Nanobody Substitutions Against a Leptospira DUF3630 Family Protein

The target, a DUF3630 family protein from Leptospira: MLNKYMEVIISSKSDLVTFNLVAKLLLQNFEIEFISKTNGLDQSYYDFIFQKNKYTLHREHFIGISLLYEIENEDIVQLVKKIKNNILE

The starting nanobody, numbered sequentially along the chain: QVQLVEYGGGSVQAGGYLRLSCVASGSLSIFISVGWYRQAPGKERELVASIRSSGRTGYADSVKGRFTISRDNAKNTVYLQMNSLKPEDTAVYYCAAYRPGPGYTIYWGQGTQVTVSS

Predicted starting complex, target first:
């Protein structure tokens, strides 16, 4: 559970197809599993742990898709780079 | 348990303005976003505007340029400034605050009526 968080923007698209593509890319390219998955009408929250840090892949209608995290770390760069390189192609 | 209360609803003529307030009983810092929804008679509740804890905002196309969402963390309040109101904006307006975590939690206000007459 994130009690406070920082945000990195992944995409301005907020549709579920794009969100699920991003989720799939994370599963395919990193050793993670989603420990919680919640989908609502306007928001989605997929929680995972990577290299001992907790993250949330978040979708909010009209805003976009973001990666949420509590602790600044170097792993955020590789997560974001992999996702963005693949959703822009 | 956080409670949200909406204020500022009322009746106005088309072209008028209103400012809605959503006051939280606790700190807004626990929420990733706070949004304004509306529900007109016979229609489904729809998202109108949202503001992230980062300050980023998003708007439905039907209100872009007319409505502005903002937040005041010191007062635990989120505002919706509604300008150039149209009869189509008539609805009950609800605020919702989203707390992330396992199975994320949504807190809803009880709603405030906005009526725009031509």
């Amino acid at each position: 559970m994130l009690n406070k968080y920082m945000e990195v923007i992944i995409s301005s698209k907020s549709d579920l197809v794009t969100f699920n593509l991003v989720a799939k890319l994370l599963l395919q390219n990193f050793e993670i599993e989603f420990i919680s998955k919640t989908n609502g009408l306007d928001q989605s929250y997929y929680d995972f742990i990577f290299q001992k840090n907790k993250y949330t892949l978040h979708r909010e209608h009209f805003i976009g898709i973001s990666l949420l995290y509590e602790i600044e770390n170097e792993d955020i760069v590789q997560l974001v780079k992999k996702i963005k390189n693949n959703i822009l192609e | 348990q956080v409670q949200l209360v909406e204020y500022g609803g009322g009746s106005v003529q088309a072209g008028g303005y209103l400012r809605l307030s959503c006051v939280a009983s606790g700190s807004l810092s626990i929420f990733i976003s706070v949004g304004w929804y509306r529900q007109a008679p016979g229609k489904e509740r729809e998202l109108v505007a949202s503001i992230r804890s980062s300050g980023r905002t998003g708007y439905a196309d039907s209100v872009k340029g007319r409505f502005t969402i903002s937040r005041d963390n010191a007062k635990n309040t989120v505002y919706l400034q509604m300008n150039s109101l149209k009869p189509e904006d008539t609805a009950v307006y609800y605020c919702a605050a989203y707390r992330p975590g396992p199975g994320y939690t949504i807190y809803w206000g009880q709603g405030t009526q906005v009526t725009v007459s031509s």

All structures and binding effects described here are computed, and none is measured.

1. What happens when the starting nanobody, the first incumbent, takes F31I/Y104L in CDR1 and CDR3? Prediction: The modelled interface deteriorates sharply. Binder Phe31 has no steady partner, whereas Tyr104 rests against target Tyr45. The candidate cannot be placed reliably, so blaming the lost aromatic contact is only an inference.

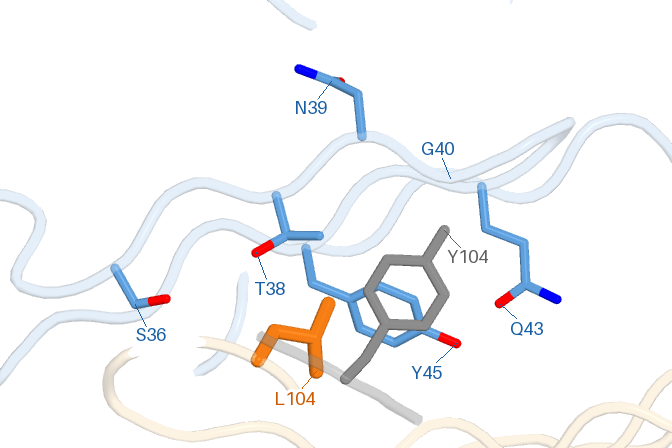
Y104L near target Thr38, Gln43 and Tyr45, with the old side chain gray, the new one orange and target residues blue. These views use one predicted model apiece and draw its polar contacts as dashes; some don't hold up in repeat predictions, and the text doesn't count them.

2. How does F31L/G103R/Y104L fare in the same loops? Prediction: It is expected to be a weaker binder than the incumbent. Binder Gly103 only grazes target Ser36 and Thr38, and arginine adds bulk and charge there while the neighboring Tyr104 ring disappears. With the binding geometry uncertain, these effects cannot be separated.

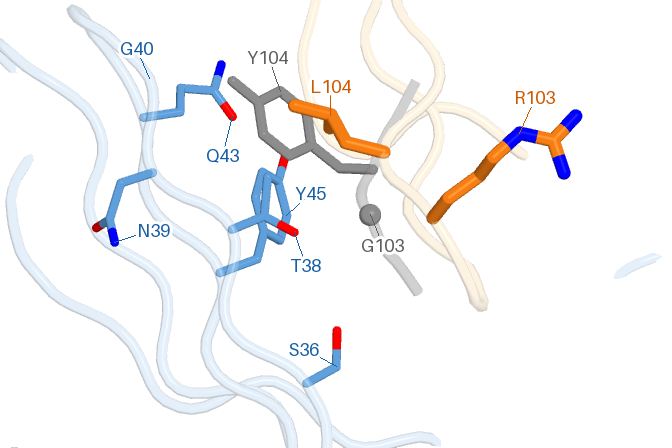
Y104L and G103R near target Ser36, Thr38 and Tyr45.

3. What about S33R/R56M/Y104T, with a substitution in each CDR? Prediction: Predicted affinity decreases. In the incumbent, Ser33 hydrogen-bonds to target Gln43 and Glu60, Arg56 lies against target Ile9, and Tyr104 meets target Tyr45. Altering all these together may unsettle the interface, but no dependable arrangement emerges to show how.

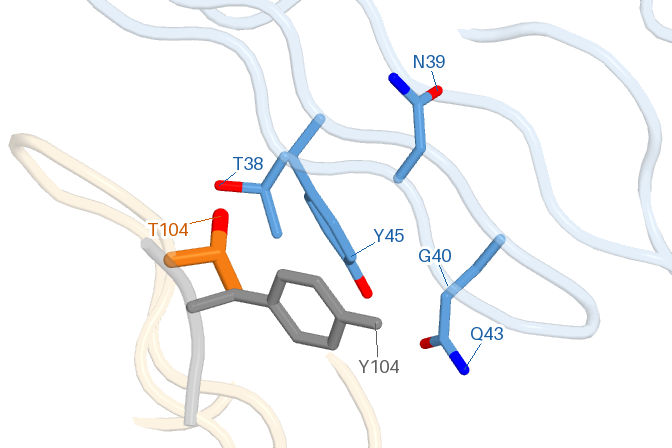
Y104T near target Thr38, Gln43 and Tyr45.

4. What does R56P/Y59F/G101L do to CDR2 and CDR3? Prediction: The predicted effect is negative. Binder Pro56 gives up arginine's contact with target Ile9 and merely brushes Ile63. Phe59, like the tyrosine before it, hardly reaches target Phe62, while Leu101 gains contact with target Lys54. Plausibly, that gain does not repay the loss of a long side chain at 56.

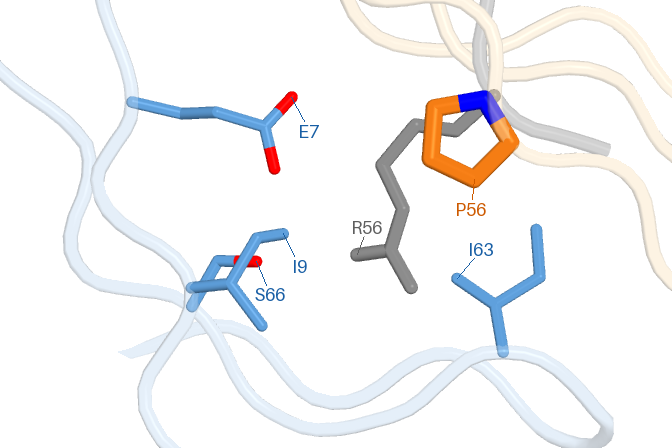
R56P near target Glu7, Ile9 and Ile63.

5. How does Y98S/P100R/Y104F, all within CDR3, compare? Prediction: Predicted affinity is essentially unchanged, and the incumbent stays. Binder Ser98 replaces ring contact with target Gln43 by hydrogen bonds to Gln43 and Tyr45, while Phe104 touches both and Thr38. Arg100 trades proline's contact with target Tyr5 for a Thr56 hydrogen bond and a Glu70 salt bridge, but approaches the like-charged Lys54. Binder Ser33 also loses its Gln43 bond, so gains and costs appear to cancel.

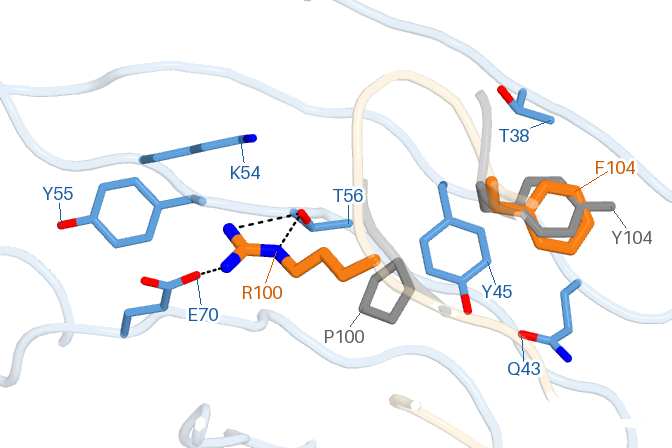
P100R and Y104F near target Tyr45, Lys54, Thr56 and Glu70.

6. What follows from I30L/G58V/P102Y, spread across the CDRs? Prediction: This candidate is predicted to diminish binding greatly. Binder Ile30 has no regular partner, Gly58 skims target Phe62 and Ile63, and Pro102 leans on target Met1. Branching at 58 or freeing the backbone at 102 could disturb the loops, but the candidate's placement is too uncertain to tell.

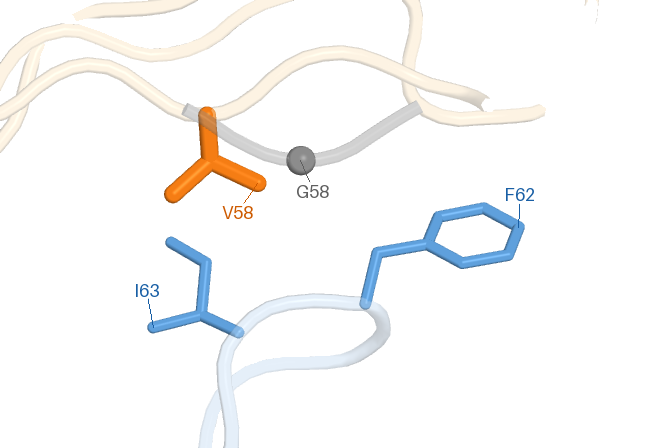
G58V near target Phe62 and Ile63.

7. Where does I32V/Y104G, in CDR1 and CDR3, lead? Prediction: The modelled interface improves, and this becomes the incumbent. The nanobody shifts, with Val32 meeting target Tyr5 where isoleucine met His58 and Leu68. Gly104 gives up the Tyr45 contact, but its backbone hydrogen-bonds to target Ser36. Binder Ser33 now touches Tyr45, losing its Glu60 bond, and framework Tyr37 switches its bond from target Asp42 to Gln43. Smaller side chains may permit a better seating, though neither substitution is tested alone.

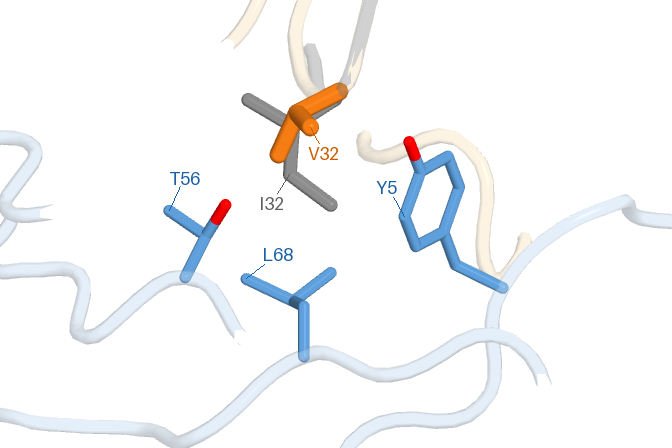
I32V near target Tyr5, Thr56 and Leu68, with the old binder laid onto the new pose.

8. What comes of adding S29D/R52K/Y98H, again touching every CDR? Prediction: Predicted affinity decreases steeply. Binder Lys52 keeps arginine's salt bridge to target Glu7 and hydrogen-bonds to His58 and Ser66, but loses the Glu60 bridge and Leu68 contact. His98 lacks tyrosine's hydrogen bond to target Asp47, and Asp29 touches target Lys4 without the former backbone bond. These seemingly modest exchanges may add up to a poorer fit.

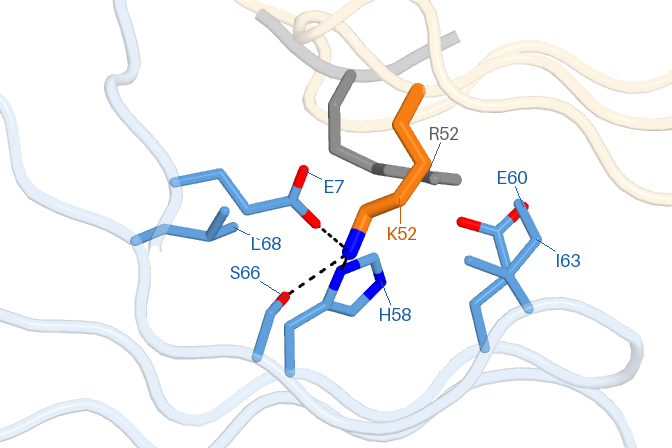
R52K near target Glu7, His58, Glu60 and Leu68.

9. How does the incumbent respond to S33Y/G58L/P102E, one per CDR? Prediction: The predicted effect is strongly negative. Binder Ser33 sits against target Tyr45, Gly58 close to Phe62 and Ile63, and Pro102 at the edge of Ile35. Every replacement is larger, so crowding is conceivable, but the model finds no trustworthy complex in which to check it.

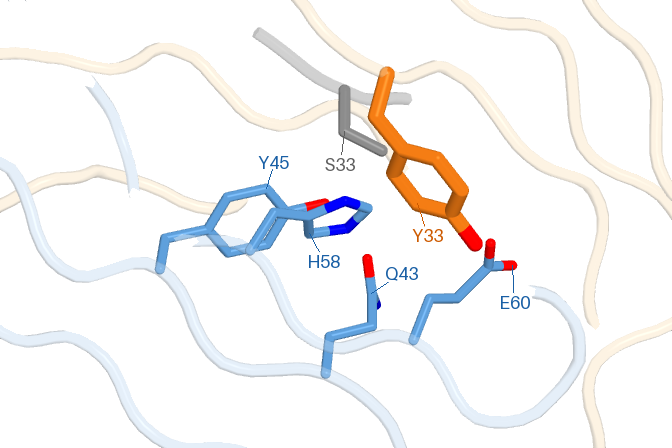
S33Y near target Gln43, Tyr45 and Glu60.

10. What does R52L/S53L/Y59F bring to CDR2? Prediction: The candidate is expected to be a stronger binder and takes over as incumbent. Binder Leu52 surrenders the salt bridges to target Glu7 and Glu60 yet keeps contact with His58, Ile63 and Leu68, suggesting that this partly nonpolar patch needs no positive charge. Leu53 meets target Tyr5 as serine did, and Phe59 remains peripheral. Binder Ser33 gains hydrogen bonds to target Tyr45 and Glu60, although some framework contacts go. No substitution can claim the gain alone.

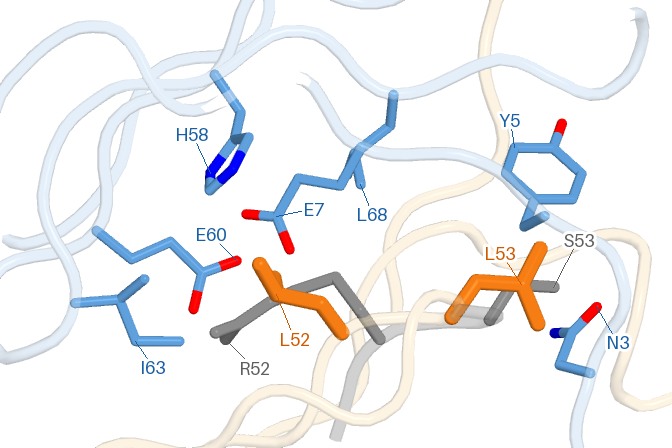
R52L and S53L near target Tyr5, His58, Ile63 and Leu68.

11. What is the effect of S54D/F59Y in that same loop? Prediction: A large drop in predicted affinity follows. Binder Ser54 hydrogen-bonds to target Glu7, and aspartate would bring a negative charge up to that acid. Since earlier incumbents carry Tyr59, repulsion at 54 is the likelier cause, though the candidate has no reliable placement to confirm it.

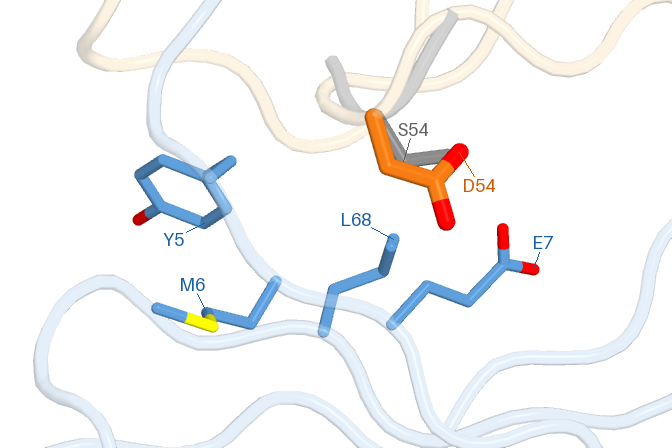
S54D near target Tyr5 and Glu7, with the variant laid onto the earlier design's pose.

12. What does S33R/G103S change in CDR1 and CDR3? Prediction: The predicted effect is neutral, leaving the incumbent in place. Binder Arg33 turns serine's hydrogen bond with target Glu60 into a salt bridge, keeps the Tyr45 bond and adds one to Gln43. Ser103, like glycine, scarcely meets target Ser36. A long side chain can therefore fit at 33, but the cost of removing water from its charge may offset the new bonds.

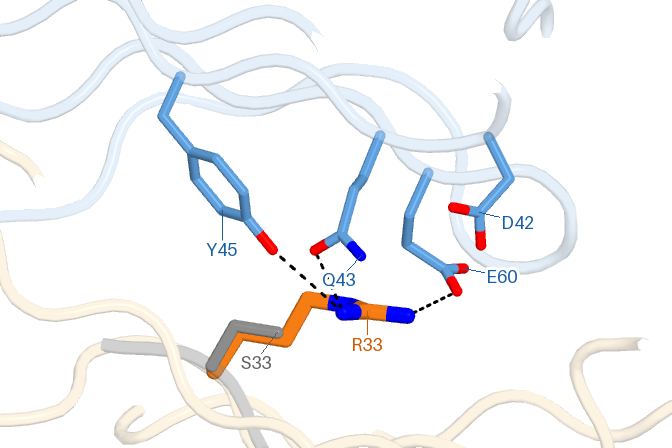
S33R near target Gln43, Tyr45 and Glu60.

13. How does CDR3 fare with P100N/P102G/G104W? Prediction: The modelled interface is about as good as before, so the incumbent remains. As the nanobody shifts, its Trp104 loses glycine's backbone bond to target Ser36 but contacts Tyr5, Thr38, Tyr45 and Thr56 and hydrogen-bonds to Asp47. Asn100 gives up proline's contact with target Lys54, Gly102 has no steady partner, and Ser33 lets go of Tyr45. The losses may balance the broad ring contact.

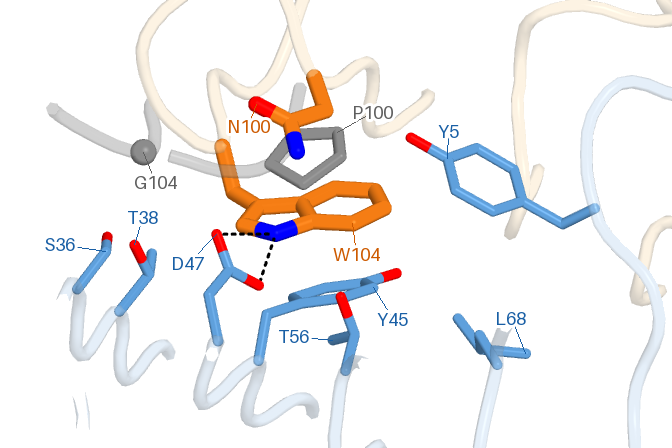
G104W and P100N near target Tyr5, Thr38, Tyr45, Asp47 and Thr56.

14. What results from S50L/L53R/G104S, in CDR2 and CDR3? Prediction: The modelled interface deteriorates markedly. Binder Leu50 touches target Glu60 and Ile63 but cannot make serine's hydrogen bond to Glu60, and Ser33 loses its bond to that acid too. Arg53 retains contact with target Tyr5, while Ser104 bonds to Ser36 and Thr38. Covering the Glu60 carboxylate while removing these polar partners is a plausible cost.

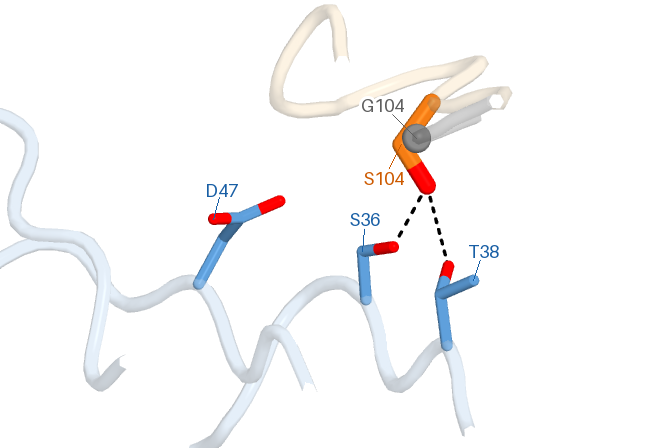
G104S near target Ser36, Thr38 and Asp47.

15. What if CDR2 takes S50H/L52S/R56Y? Prediction: The candidate is expected to be a much weaker binder. In the incumbent, Ser50 bonds to target Glu60, Leu52 covers His58, Ile63 and Leu68, and Arg56 touches Ile9 and forms a salt bridge with Glu7. Serine offers less nonpolar surface and tyrosine no positive charge, which may explain the result, although the new contacts cannot be resolved.

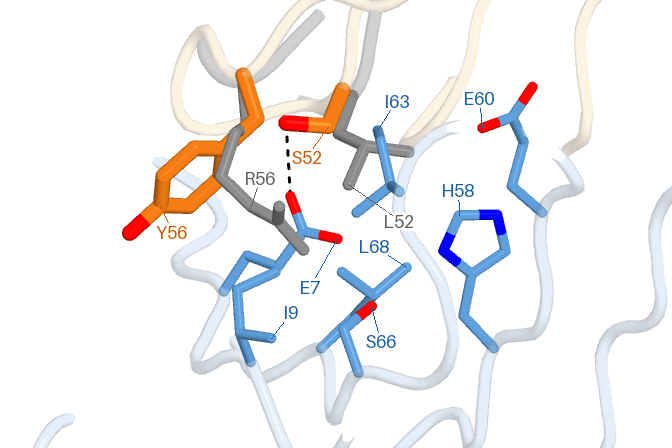
L52S and R56Y near target Glu7, Ile9, His58, Ile63 and Leu68.

16. How do the branched side chains of L52V/Y98I perform in CDR2 and CDR3? Prediction: They are predicted to diminish binding substantially. The nanobody shifts, and its Val52 touches target Glu60 and Ile63 but no longer His58 or Leu68. Ile98 meets target Gln43 and Tyr45, without tyrosine's Thr38 contact or Asp47 hydrogen bond. Binder Ser33 also leaves Tyr45. Shorter reach at either substituted position could be responsible.

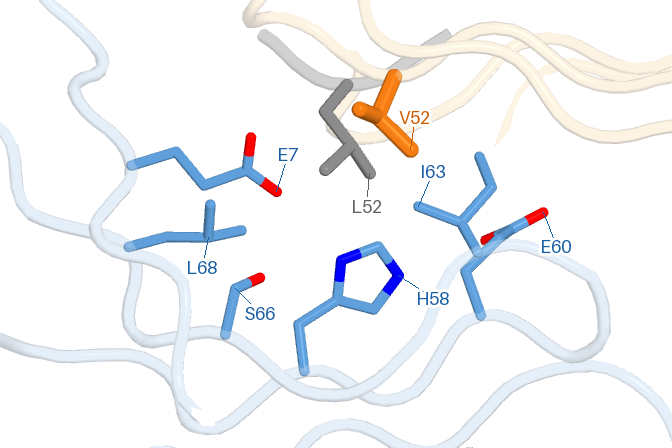
L52V near target His58, Glu60, Ile63 and Leu68.

17. What does the model make of L53Q/S54M/G58W in CDR2? Prediction: Predicted affinity decreases. Binder Gln53 adds a hydrogen bond to the backbone of target Tyr5, and Trp58 lies against Phe62 and Ile63, which glycine only skims. Met54 touches target Lys4, Tyr5 and Glu7 but forfeits serine's Glu7 bond. Elsewhere, the binder loses the Ser33 bond to Glu60, the Leu47 contact with Phe62 and the Leu52 contact with Ile63. Added bulk seems to displace useful interactions.

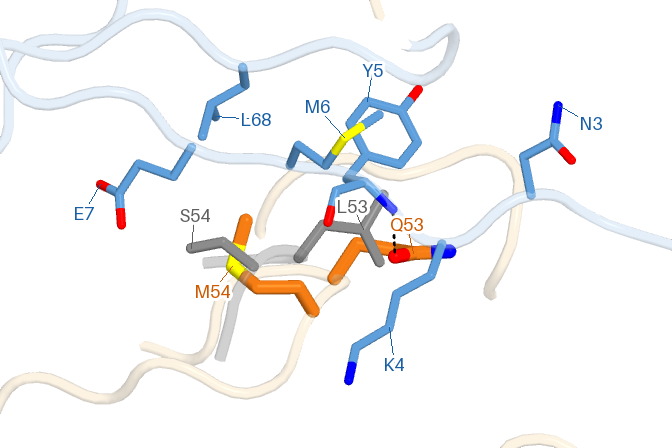
S54M and L53Q near target Lys4, Tyr5 and Glu7.

18. What happens in CDR3 with Y98F/G103I? Prediction: The predicted effect is large and negative. Phenylalanine keeps the ring that binder Tyr98 lays against target Thr38 and Tyr45, but lacks the hydroxyl to bond with Asp47. Isoleucine stiffens the loop where Gly103 grazes target Ser36. Either might matter, and no convincing complex is available to decide.

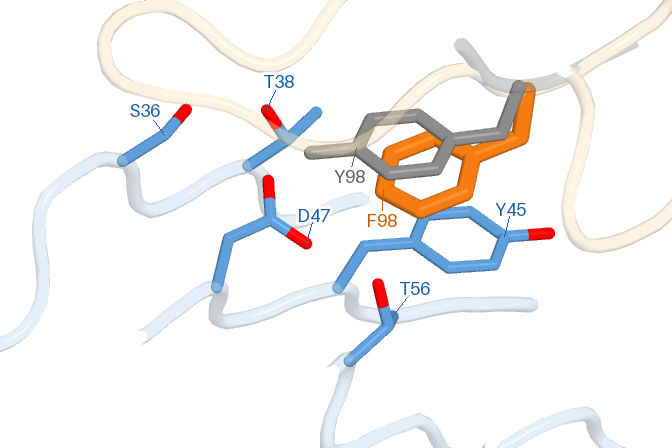
Y98F near target Thr38, Tyr45 and Asp47, with the variant laid onto the earlier design's pose.

19. How does S50N/P102G/G104W, in CDR2 and CDR3, compare? Prediction: It is predicted to boost binding and becomes the incumbent. Binder Asn50 keeps the hydrogen bond to target Glu60, adds one to the His61 backbone and touches Ile63. With the nanobody shifted, Trp104 contacts target Tyr5, Thr38, Tyr45, Thr56 and Leu68, bonding to Asp47 and, through its own backbone, to Thr38. Gly102 has no steady partner, Ser33 leaves Tyr45, and Leu52 leaves Leu68. Candidate 13 shares P102G/G104W without a gain, so the difference appears to lie in adding Asn50, keeping Pro100, or both.

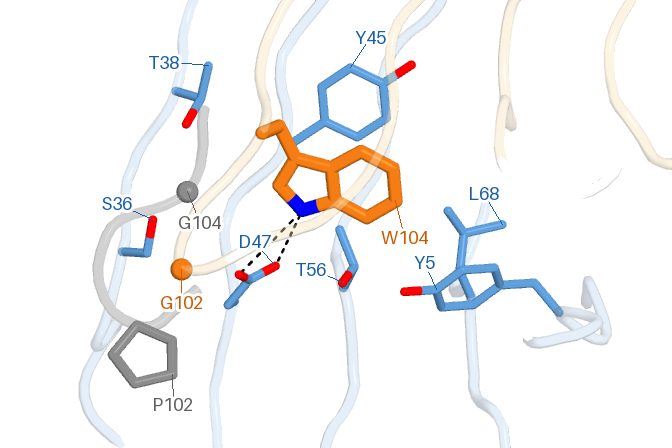
G104W and P102G near target Tyr5, Thr38, Tyr45, Asp47 and Leu68.

Candidate 19 is the best design overall, combining I32V/S50N/R52L/S53L/Y59F/P102G/Y104W relative to the start. Its interface is modelled with confidence, and it is expected to be a much stronger binder than the starting nanobody.

Final sequence: QVQLVEYGGGSVQAGGYLRLSCVASGSLSIFVSVGWYRQAPGKERELVANILLSGRTGFADSVKGRFTISRDNAKNTVYLQMNSLKPEDTAVYYCAAYRPGGGWTIYWGQGTQVTVSS

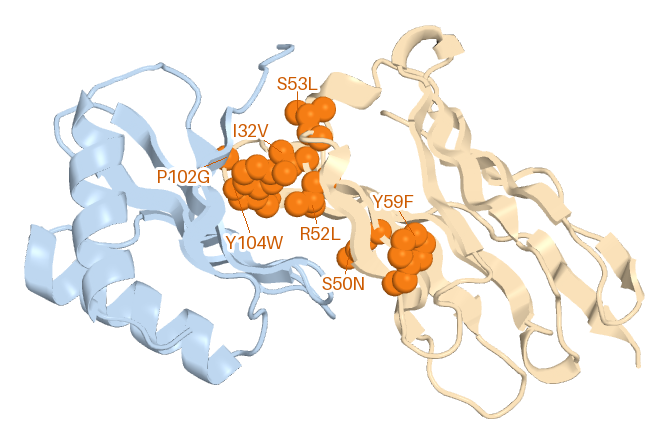
The final complex, with the target pale blue, the binder pale orange and side chains that differ from the start as orange spheres.

What does this target want from a binder? The predictions favor polar partners for its acidic residues, with nonpolar cover alongside. Target Glu60 takes hydrogen bonds from binder Ser33 and Asn50, while target Glu7 pairs with the Ser54 hydroxyl and the Arg56 charge. Between them, Leu52 suits target His58 and Ile63.

On the other side of the interface, binder Trp104 spans the strand surface around target Thr38, Tyr45 and Thr56 and bonds to Asp47, though its advantage depends on the accompanying residues. Binder Tyr98 adds a ring against Gln43 and Tyr45, and the compact Val32 and Pro100 meet target Tyr5. The framework contributes too, with Tyr37 bonding to target Asp42 and Gln43, and Leu47 and Ala60 resting on Phe62.

Because substitutions come in groups, the cautions are inferences. The predictions disfavor an acid at binder position 54, leucine or histidine at 50, serine or valine at 52, removal of Arg56, and added bulk at 58. They also give little reason to chase extra salt bridges or contacts that cost the design ones it already has.